Target, Mth938-like domain-containing protein: MAVPKIDSYHFGMIVIDGRPYLRDVIIYPDRVEGKWWREEGHSVAPADVWEVLQSPPEVLVIGQGSAGRMEVPDETRQRLRQAGIEVIAEPTARACETYHRLCEKRRVVAALHLTC

Starting antibody Fv: VH: EVQLVESGGGLVQPGGSLRLSCAASGFNFEFYLIHWVRQAPGKGLEWVAGILPLLGNTYYADSVKGRFTISADTSKNTAYLQMNSLRAEDTAVYYCARDHQWSIGALGYWGQGTLVTVSS VL: DIQMTQSPSSLSASVGDRVTITCRASQDIGYSLAWYQQKPGKAPKLLISWASLLASGVPSRFSGSGSGTDFTLTISSLQPEDFATYYCQQAHSEPWTFGQGTKVEIK

The two are predicted to dock like this:
């Protein structure tokens, strides 16, 4: 089956397979979760990616917001690495480009923060 | 083969009105911000207005708020700039532009421009 | 509004020179910075988005760097077709403001 395709990204909105999302998202190989919620708005704890840890992709691409200010703490990076997941954390526009380049070649999940 | 073609420019008197059109092709019109950027003769670039057709969100520079209205007709893949209460300072080449795919506000595609002259 | 200040306003250079243009934002814009090239009578052309991402079809002699408030466009070996005016633009928040431009001229 075709993986989700990002059509465009704007501050506060991402269009995936023709559908707009106005909240943070996680793109899985087979679906899009339109409400990625985190306990701390500008930090990714292991609990915020627990579903990713339960079904590990090869690569987790993390969009850190438009200015790259969302933190991915060392604890979270280590948990993901221990699960065999390559972590790429970038400002969200760059994360979209990375997802675009990888999504048909590898099993990729993208967790994207859409604002600051 | 993204294409943007502006039309509707011309000579108008101060206080007058003019409507610019931007006909778009080669992409899914609704998914991208469409912008108007102007350049007065011999001057730099000035962003004027933007619209996201899918949601209808509109954005304006302070210099044109209340006088200009941006709109889109998705059935025609066309954006419009209604310019009212025109002033001499509005004299410029008006470009239509589209966002780069993943860079909000970065203008990846441009039309050739249409000249608006506001003169008595 | 975020003000964008380019330096220098103009410069003269020879083919083969390394050219550096700077752009300063009045507040932190992260990586949300674009560079454009414009030749007389033509529409601007996007060179670089997101401070450093080269647009499709743009020669590799162009590069961008910086984040936050200070940004640089570099042309590593100036070519005859590079004589033009260059603009920076913040893409962080509306109104999406431009720098005043830098004219690159033949020495």
């Amino acid at each position: 089956m075709a993986v989700p395709k990002i059509d465009s990204y704007h501050f506060g909105m991402i269009v995936i397979d023709g559908r707009p999302y106005l909240r943070d998202v996680i793109i899985y190989p087979d679906r899009v979760e339109g409400k990625w919620w985190r306990e701390e708005g500008h930090s990714v704890a292991p609990a915020d990616v627990w579903e990713v840890l339960q079904s590990p992709p090869e690569v987790l691409v993390i969009g850190q917001g438009s200015a790259g200010r969302m933190e991915v703490p060392d604890e979270t990076r280590q948990r993901l690495r221990q699960a065999g997941i390559e972590v790429i954390a970038e400002p969200t526009a760059r994360a979209c480009e990375t997802y675009h380049r990888l999504c048909e070649k590898r099993r990729v999940v993208a967790a994207l923060h859409l604002t600051c | 083969e993204v294409q943007l073609v502006e039309s509707g420019g011309g000579l108008v008197q101060p206080g007058g009105s003019l409507r610019l059109s931007c006909a778009a092709s080669g992409f899914n019109f609704e998914f991208y911000l469409i912008h108007w950027v102007r350049q007065a003769p011999g001057k730099g670039l000035e962003w004027v207005a933007g619209i996201l057709p899918l949601l209808g969100n509109t954005y304006y520079a302070d210099s044109v708020k209340g006088r200009f209205t941006i709109s889109a007709d998705t059935s025609k893949n066309t954006a419009y700039l209604q310019m009212n209460s025109l002033r001499a300072e509005d004299t410029a080449v008006y470009y239509c532009a589209r966002d780069h795919q993943w860079s909000i506000g970065a203008l990846g595609y441009w039309g050739q421009g249409t000249l608006v002259t506001v003169s008595s | 509004d975020i003000q964008m200040t380019q330096s220098p306003s103009s410069l003269s250079a020879s083919v083969g020179d390394r050219v550096t243009i700077t752009c300063r934002a009045s507040q932190d814009i992260g990586y949300s910075l674009a560079w454009y090239q414009q030749k007389p009578g033509k529409a601007p052309k996007l060179l670089i988005s997101w401070a450093s991402l080269l647009a499709s079809g743009v020669p590799s002699r162009f590069s961008g760097s910086g984040s936050g408030t200070d940004f640089t466009l570099t042309i590593s070996s100036l070519q005859p077709e590079d004589f033009a005016t260059y603009y920076c633009q913040q893409a962080h928040s509306e109104p999406w403001t431009f720098g005043q431009g830098t004219k690159v001229e033949i020495k």

The target site combines a strand-and-loop surface (Ile6 to His10, Met13, Val15, Gly18, Pro20, Leu22) with a helical face (Ala93 to Arg101). At the start, CDR-H1 and CDR-H2 cover the strands, CDR-H3 reaches both surfaces, and CDR-L2 meets the helix.

Numbering is sequential along each chain. Residues marked VH or VL, and all substitutions, belong to the antibody; other residues are the target's. Every structure here is modelled, and every outcome is a prediction drawn from those models, not a measurement. Each variant is compared with the template, the best design so far.

## Variant 1

For VH F31L/L54R/Q101S, the predicted verdict is an impaired binder. In the template, VH Phe31 rests against Val15 and Gly18, VH Leu54 meets Pro20, and VH Gln101 hydrogen-bonds to the backbone of Asp7 and Tyr9. The variant cannot be placed reliably, so the cause is unresolved.

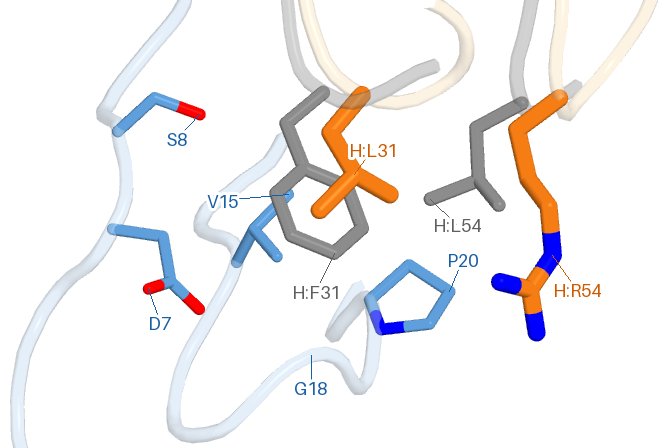
VH F31L/L54R overlaid on the template's pose near Ser8, Val15 and Pro20, with old side chains gray, new ones orange and target residues blue. Here and below, any dashes link polar atoms that lie close in one sampled model; the discussion ignores those that don't recur across predictions.

## Variant 2

Given VH L54F, the antibody is predicted to bind far better. In this CDR-H2 position, leucine reaches only Pro20, whereas phenylalanine spans Pro20 and Met13. VH Leu52 also gains contact with His10. The broad ring probably covers this nonpolar patch more fully. This becomes the template.

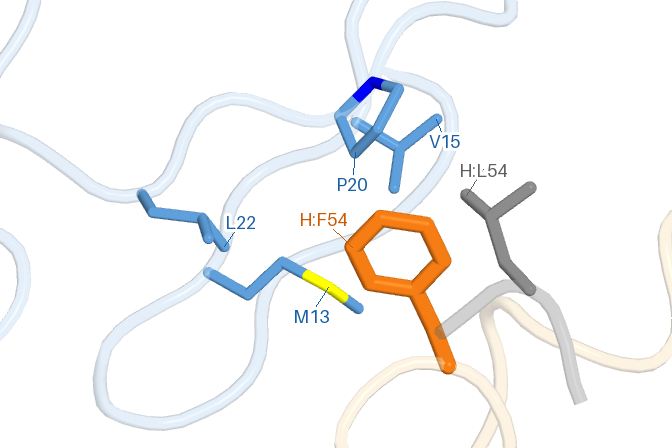
VH L54F beside Met13, Val15, Pro20 and Leu22.

## Variant 3

The models suggest that VH F31G/L55G weakens binding greatly. VH Phe31 in the template now covers Val15 and Pro20, and VH Leu55 covers Met13 and Leu22. No dependable pose emerges, but glycine has no side chain to replace either set of contacts.

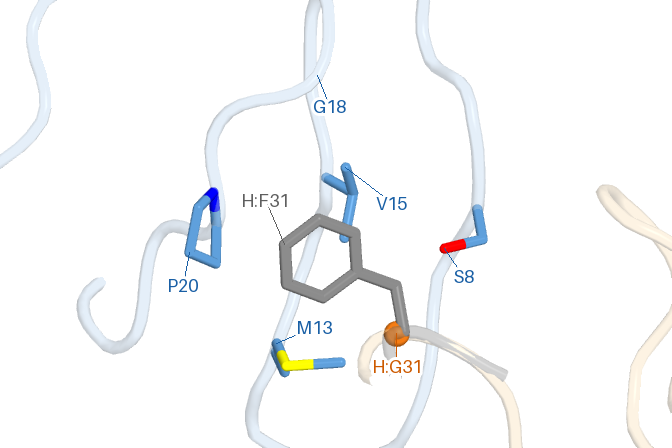
VH F31G overlaid on the template's pose near Ser8, Val15 and Pro20.

## Variant 4

Once VH L52Q/F54I/Q101N is introduced, the predicted interaction weakens sharply. The pose is uncertain. Plausibly, a polar amide replacing VH Leu52 and the loss of the VH Phe54 ring both suit Met13 poorly, though the shorter side chain at VH 101 may also contribute.

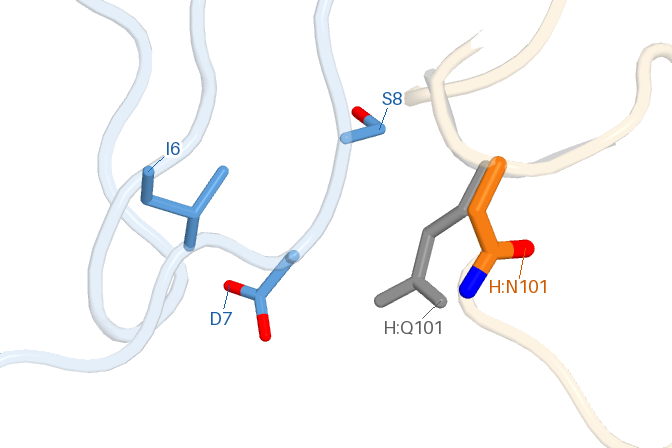
VH Q101N near Ile6, Asp7 and Ser8.

## Variant 5

Incorporating VH F31Y/L52Y/L55N/D99E is expected to reduce affinity greatly. Three residues on the nonpolar patch gain polar groups, and VH Asp99, which only grazes His10, is lengthened. Without a trustworthy pose, their effects cannot be separated.

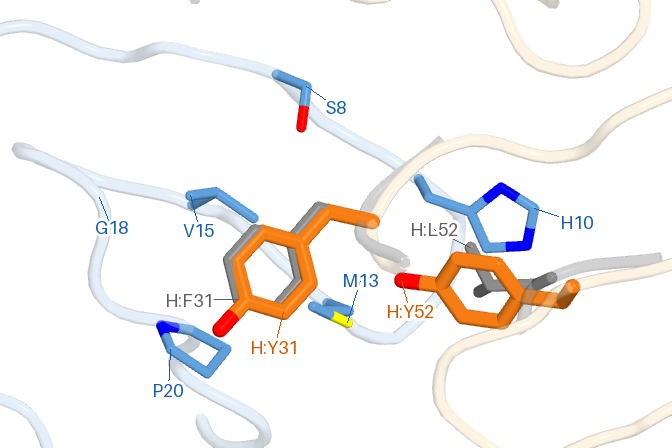
VH F31Y/L52Y near His10, Met13, Val15 and Pro20.

## Variant 6

VH L55I/Q101E/W102F is modelled as an impaired binder. VH Ile55 keeps Met13 but loses Leu22, and VH Leu33 leaves His10. VH Glu101 loses the hydrogen bonds to Asp7 and Tyr9, and its charge near acidic Asp7 and Glu97 may be unfavorable. VH Phe102 keeps tryptophan's contacts with Ile6, Cys96, Glu97 and His100, but cannot hydrogen-bond to Glu97.

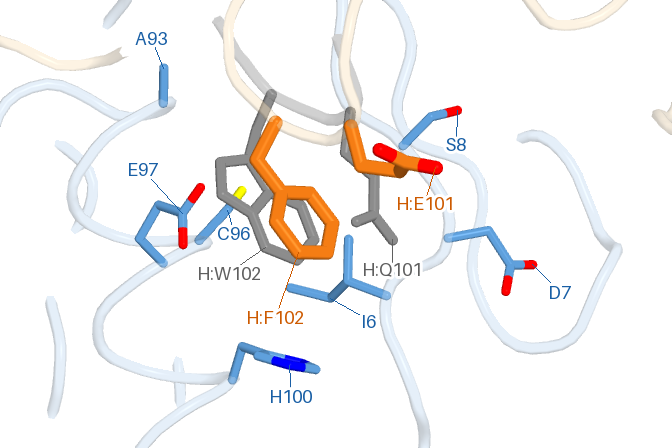
VH Q101E/W102F among Ile6, Asp7, Cys96, Glu97 and His100.

## Variant 7

With VH F31W/F54L/L55F/Q101E, the antibody is expected to bind far worse. Its placement is unresolved. Reversing the favorable substitution at VH 54 probably contributes, and the larger side chains at VH 31 and 55 may crowd the patch.

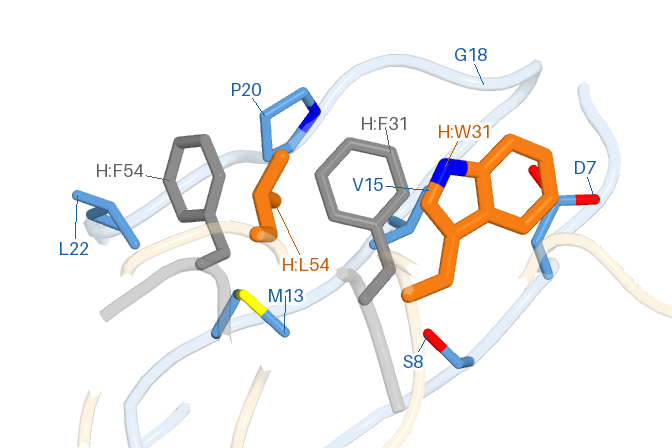
VH F31W/F54L near Met13, Val15, Pro20 and Leu22.

## Variant 8

The prediction is that VH Q101Y/W102V weakens binding. VH Tyr101 trades glutamine's hydrogen bonds for new ones to His100 and the Ile6 backbone. VH Val102 loses tryptophan's contacts with Tyr9 and His100 and its bond to Glu97, while VH Leu55 leaves Leu22. Valine may be too small for the space between strand and helix.

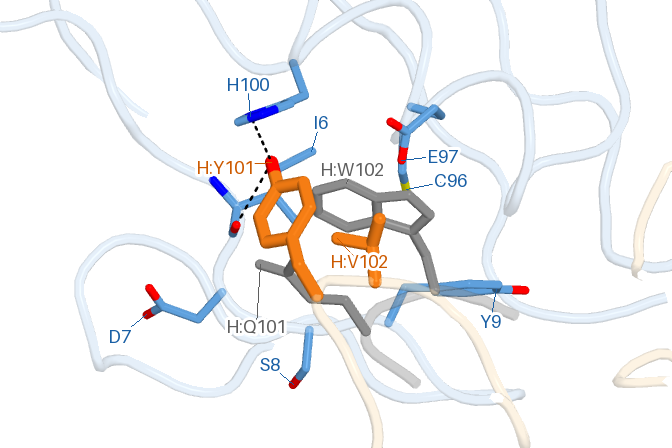
VH Q101Y/W102V among Ile6, Asp7, Tyr9, Glu97 and His100.

## Variant 9

After VH Q101K, the predicted interaction is essentially unaltered. Lysine only brushes Asp7, Ser8, Tyr9 and His100. Glutamine's hydrogen bonds disappear, as does the bond from VH Tyr32 to Asp7, suggesting that these are dispensable or offset by placing a positive charge near Asp7. The template stays.

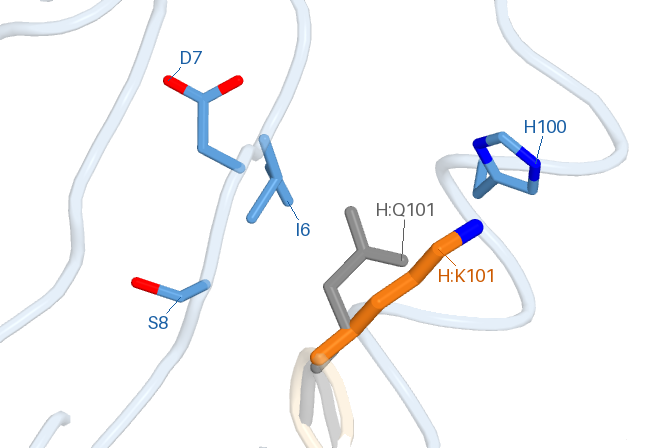
VH Q101K near Ile6, Asp7, Ser8 and His100.

## Variant 10

Combining VH F54L/L55V with VL L53V is predicted to reduce affinity greatly. All three side chains shrink, two over Met13 and one in light contact with Arg94 and Glu97. No reliable pose results, but variant 2 makes the lost ring a likely contributor.

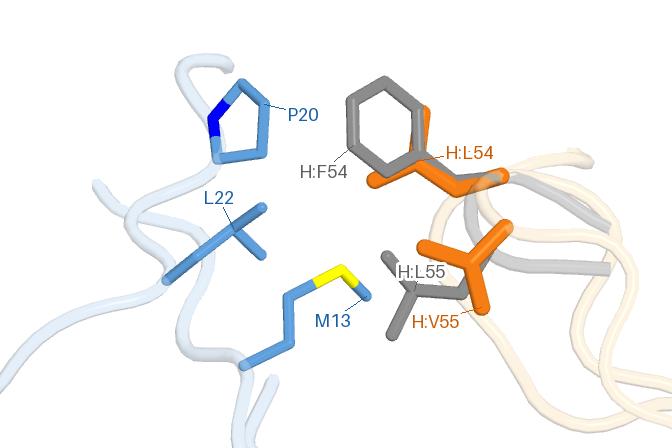
VH F54L/L55V overlaid on the template's pose near Met13, Pro20 and Leu22.

## Variant 11

For VH W102F with VL Y31G, the predicted verdict is an improved binder. VH Phe102 stays against Ile6, Cys96, Glu97 and His100 and exchanges Tyr9 for Ser8. The hydrogen bond to Glu97 goes, as does the one between VH Gln101 and Tyr9. VL 31 has no stable target contact before or after. The contacts do not explain the gain, and neither substitution is isolated. Both enter the template.

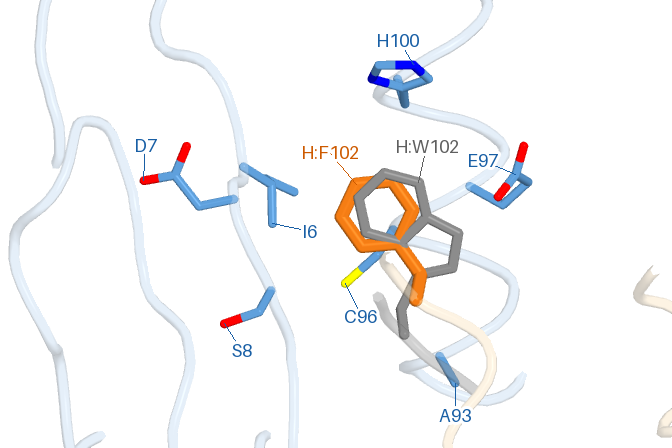
VH W102F among Ile6, Ser8, Cys96, Glu97 and His100.

## Variant 12

Given VH F102L, the antibody is predicted to bind worse. Leucine retains Ile6, Cys96, Glu97 and His100 but loses Ser8. A flat aromatic ring probably fills this space better than a smaller, branched side chain.

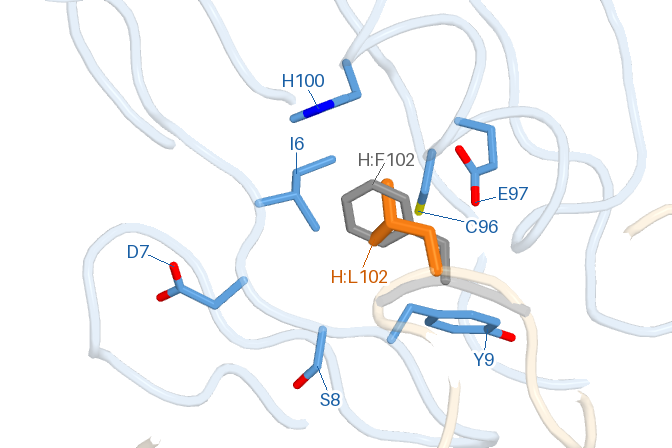
VH F102L among Ile6, Ser8, Cys96, Glu97 and His100.

## Variant 13

The models suggest that VH F31Y/F54V/L55F/Q101W weakens binding greatly. No pose is convincing. Both phenylalanines that meet Pro20 are replaced, which may be costly, while extra bulk arrives at positions facing Met13 and Ile6.

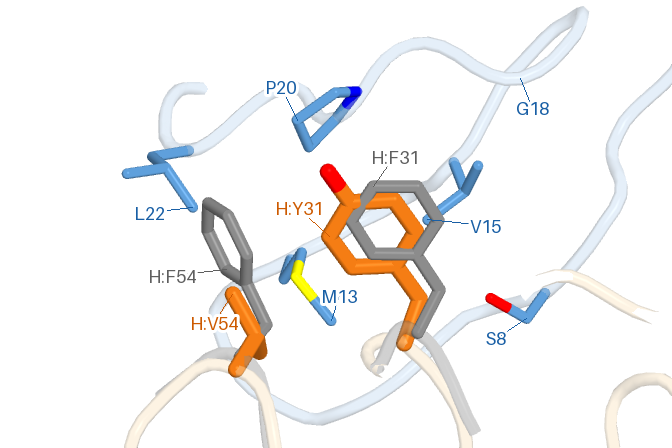
VH F31Y/F54V near Met13, Val15 and Pro20.

## Variant 14

Once VH D99E and VL L53I/S93A are introduced, the predicted interaction strengthens. VH Glu99 hydrogen-bonds to His10, which the shorter aspartate no longer contacts steadily. VL Ile53 keeps Glu97 but gives up Arg94 and Arg101, and VL 93 has no lasting contact in either form. VH Tyr32 gains Asp7, while VH Phe102 loses Ser8 and VH Ile104 loses Tyr9. The new bond may help, but it is not isolated. All three substitutions carry forward.

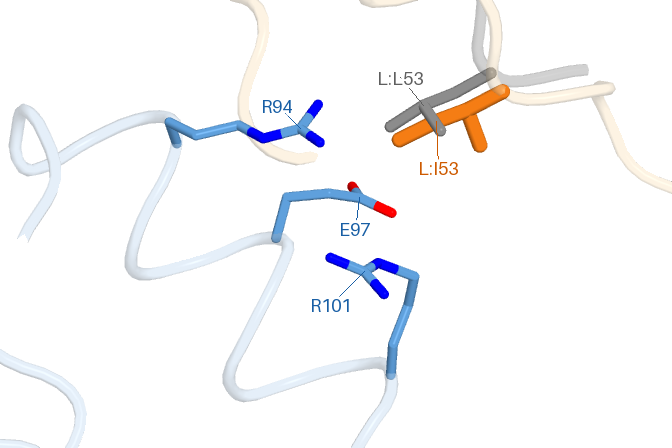
VL L53I beside Arg94, Glu97 and Arg101.

## Variant 15

Incorporating VH F31N is expected to reduce affinity greatly. Asparagine keeps the backbone hydrogen bond to Ser8 and the Val15 contact, but loses Pro20. This single substitution suggests that the ring's nonpolar coverage matters, and that the backbone bond cannot make up for it.

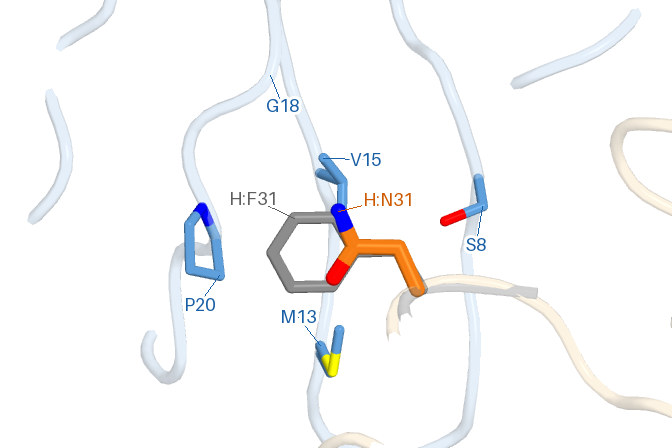
VH F31N near Ser8, Val15 and Pro20.

## Variant 16

VH L33T/Q101P/I104P with VL A91V is modelled as an improved binder. VH Pro101 replaces glutamine's hydrogen bonds to Ile6 and Asp7 with a Ser8 contact and a backbone bond to Tyr9. VH Pro104 meets Ala93, where isoleucine met His10. VH Thr33, like leucine, only skims His10, and VL 91 still makes no steady contact.

His10 loses its bond to VH Glu99 but gains one to the VH Phe31 backbone, and VL Ile53 reaches Arg94. The prolines may stiffen CDR-H3 in a suitable shape, though the credit belongs to the set. All four substitutions are kept.

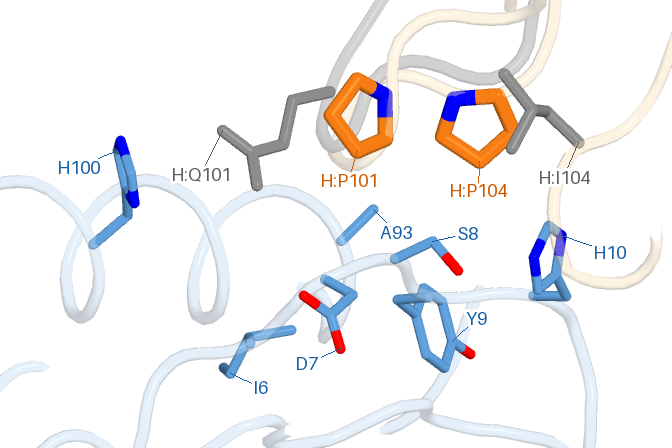
VH Q101P/I104P near Ser8, Tyr9, His10 and Ala93.

## What the target favors

Variant 16 is the best design overall, with a confidently modelled interface and far better predicted binding than the start. It carries VH L33T/L54F/D99E/Q101P/W102F/I104P and VL Y31G/L53I/A91V/S93A.

Final Fv: VH: EVQLVESGGGLVQPGGSLRLSCAASGFNFEFYTIHWVRQAPGKGLEWVAGILPFLGNTYYADSVKGRFTISADTSKNTAYLQMNSLRAEDTAVYYCAREHPFSPGALGYWGQGTLVTVSS VL: DIQMTQSPSSLSASVGDRVTITCRASQDIGGSLAWYQQKPGKAPKLLISWASILASGVPSRFSGSGSGTDFTLTISSLQPEDFATYYCQQVHAEPWTFGQGTKVEIK

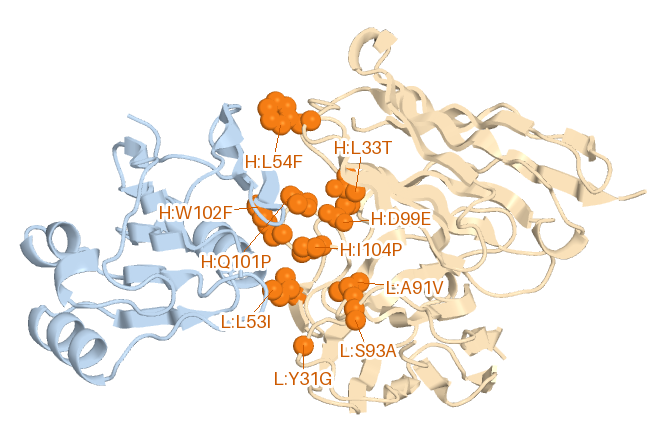
The final complex, with the target pale blue, the antibody pale orange and side chains that differ from the start as orange spheres.

The predictions favor three aromatic anchors, each supported by a single substitution: VH Phe31 over Val15 and Pro20, VH Phe54 over Met13 and Pro20, and VH Phe102 between Ile6 and the helix. Leucines at VH 52 and 55 complete the cover of Met13, although these are only ever changed in combinations. VL Trp50 and VL Ile53 supply nonpolar contact along the helix.

Hydrogen bonds in the final model involve the target's strand from Asp7 to His10, through VH Tyr32 and the backbones of VH Phe31 and VH Pro101. VH 101 tolerates lysine, and prolines at VH 101 and 104 are favored as part of a set.

The predictions argue against replacing the phenylalanines at VH 31 or 54, or using a smaller aliphatic residue at VH 102. More tentatively, they disfavor polar side chains over Met13 and an acidic residue at VH 101.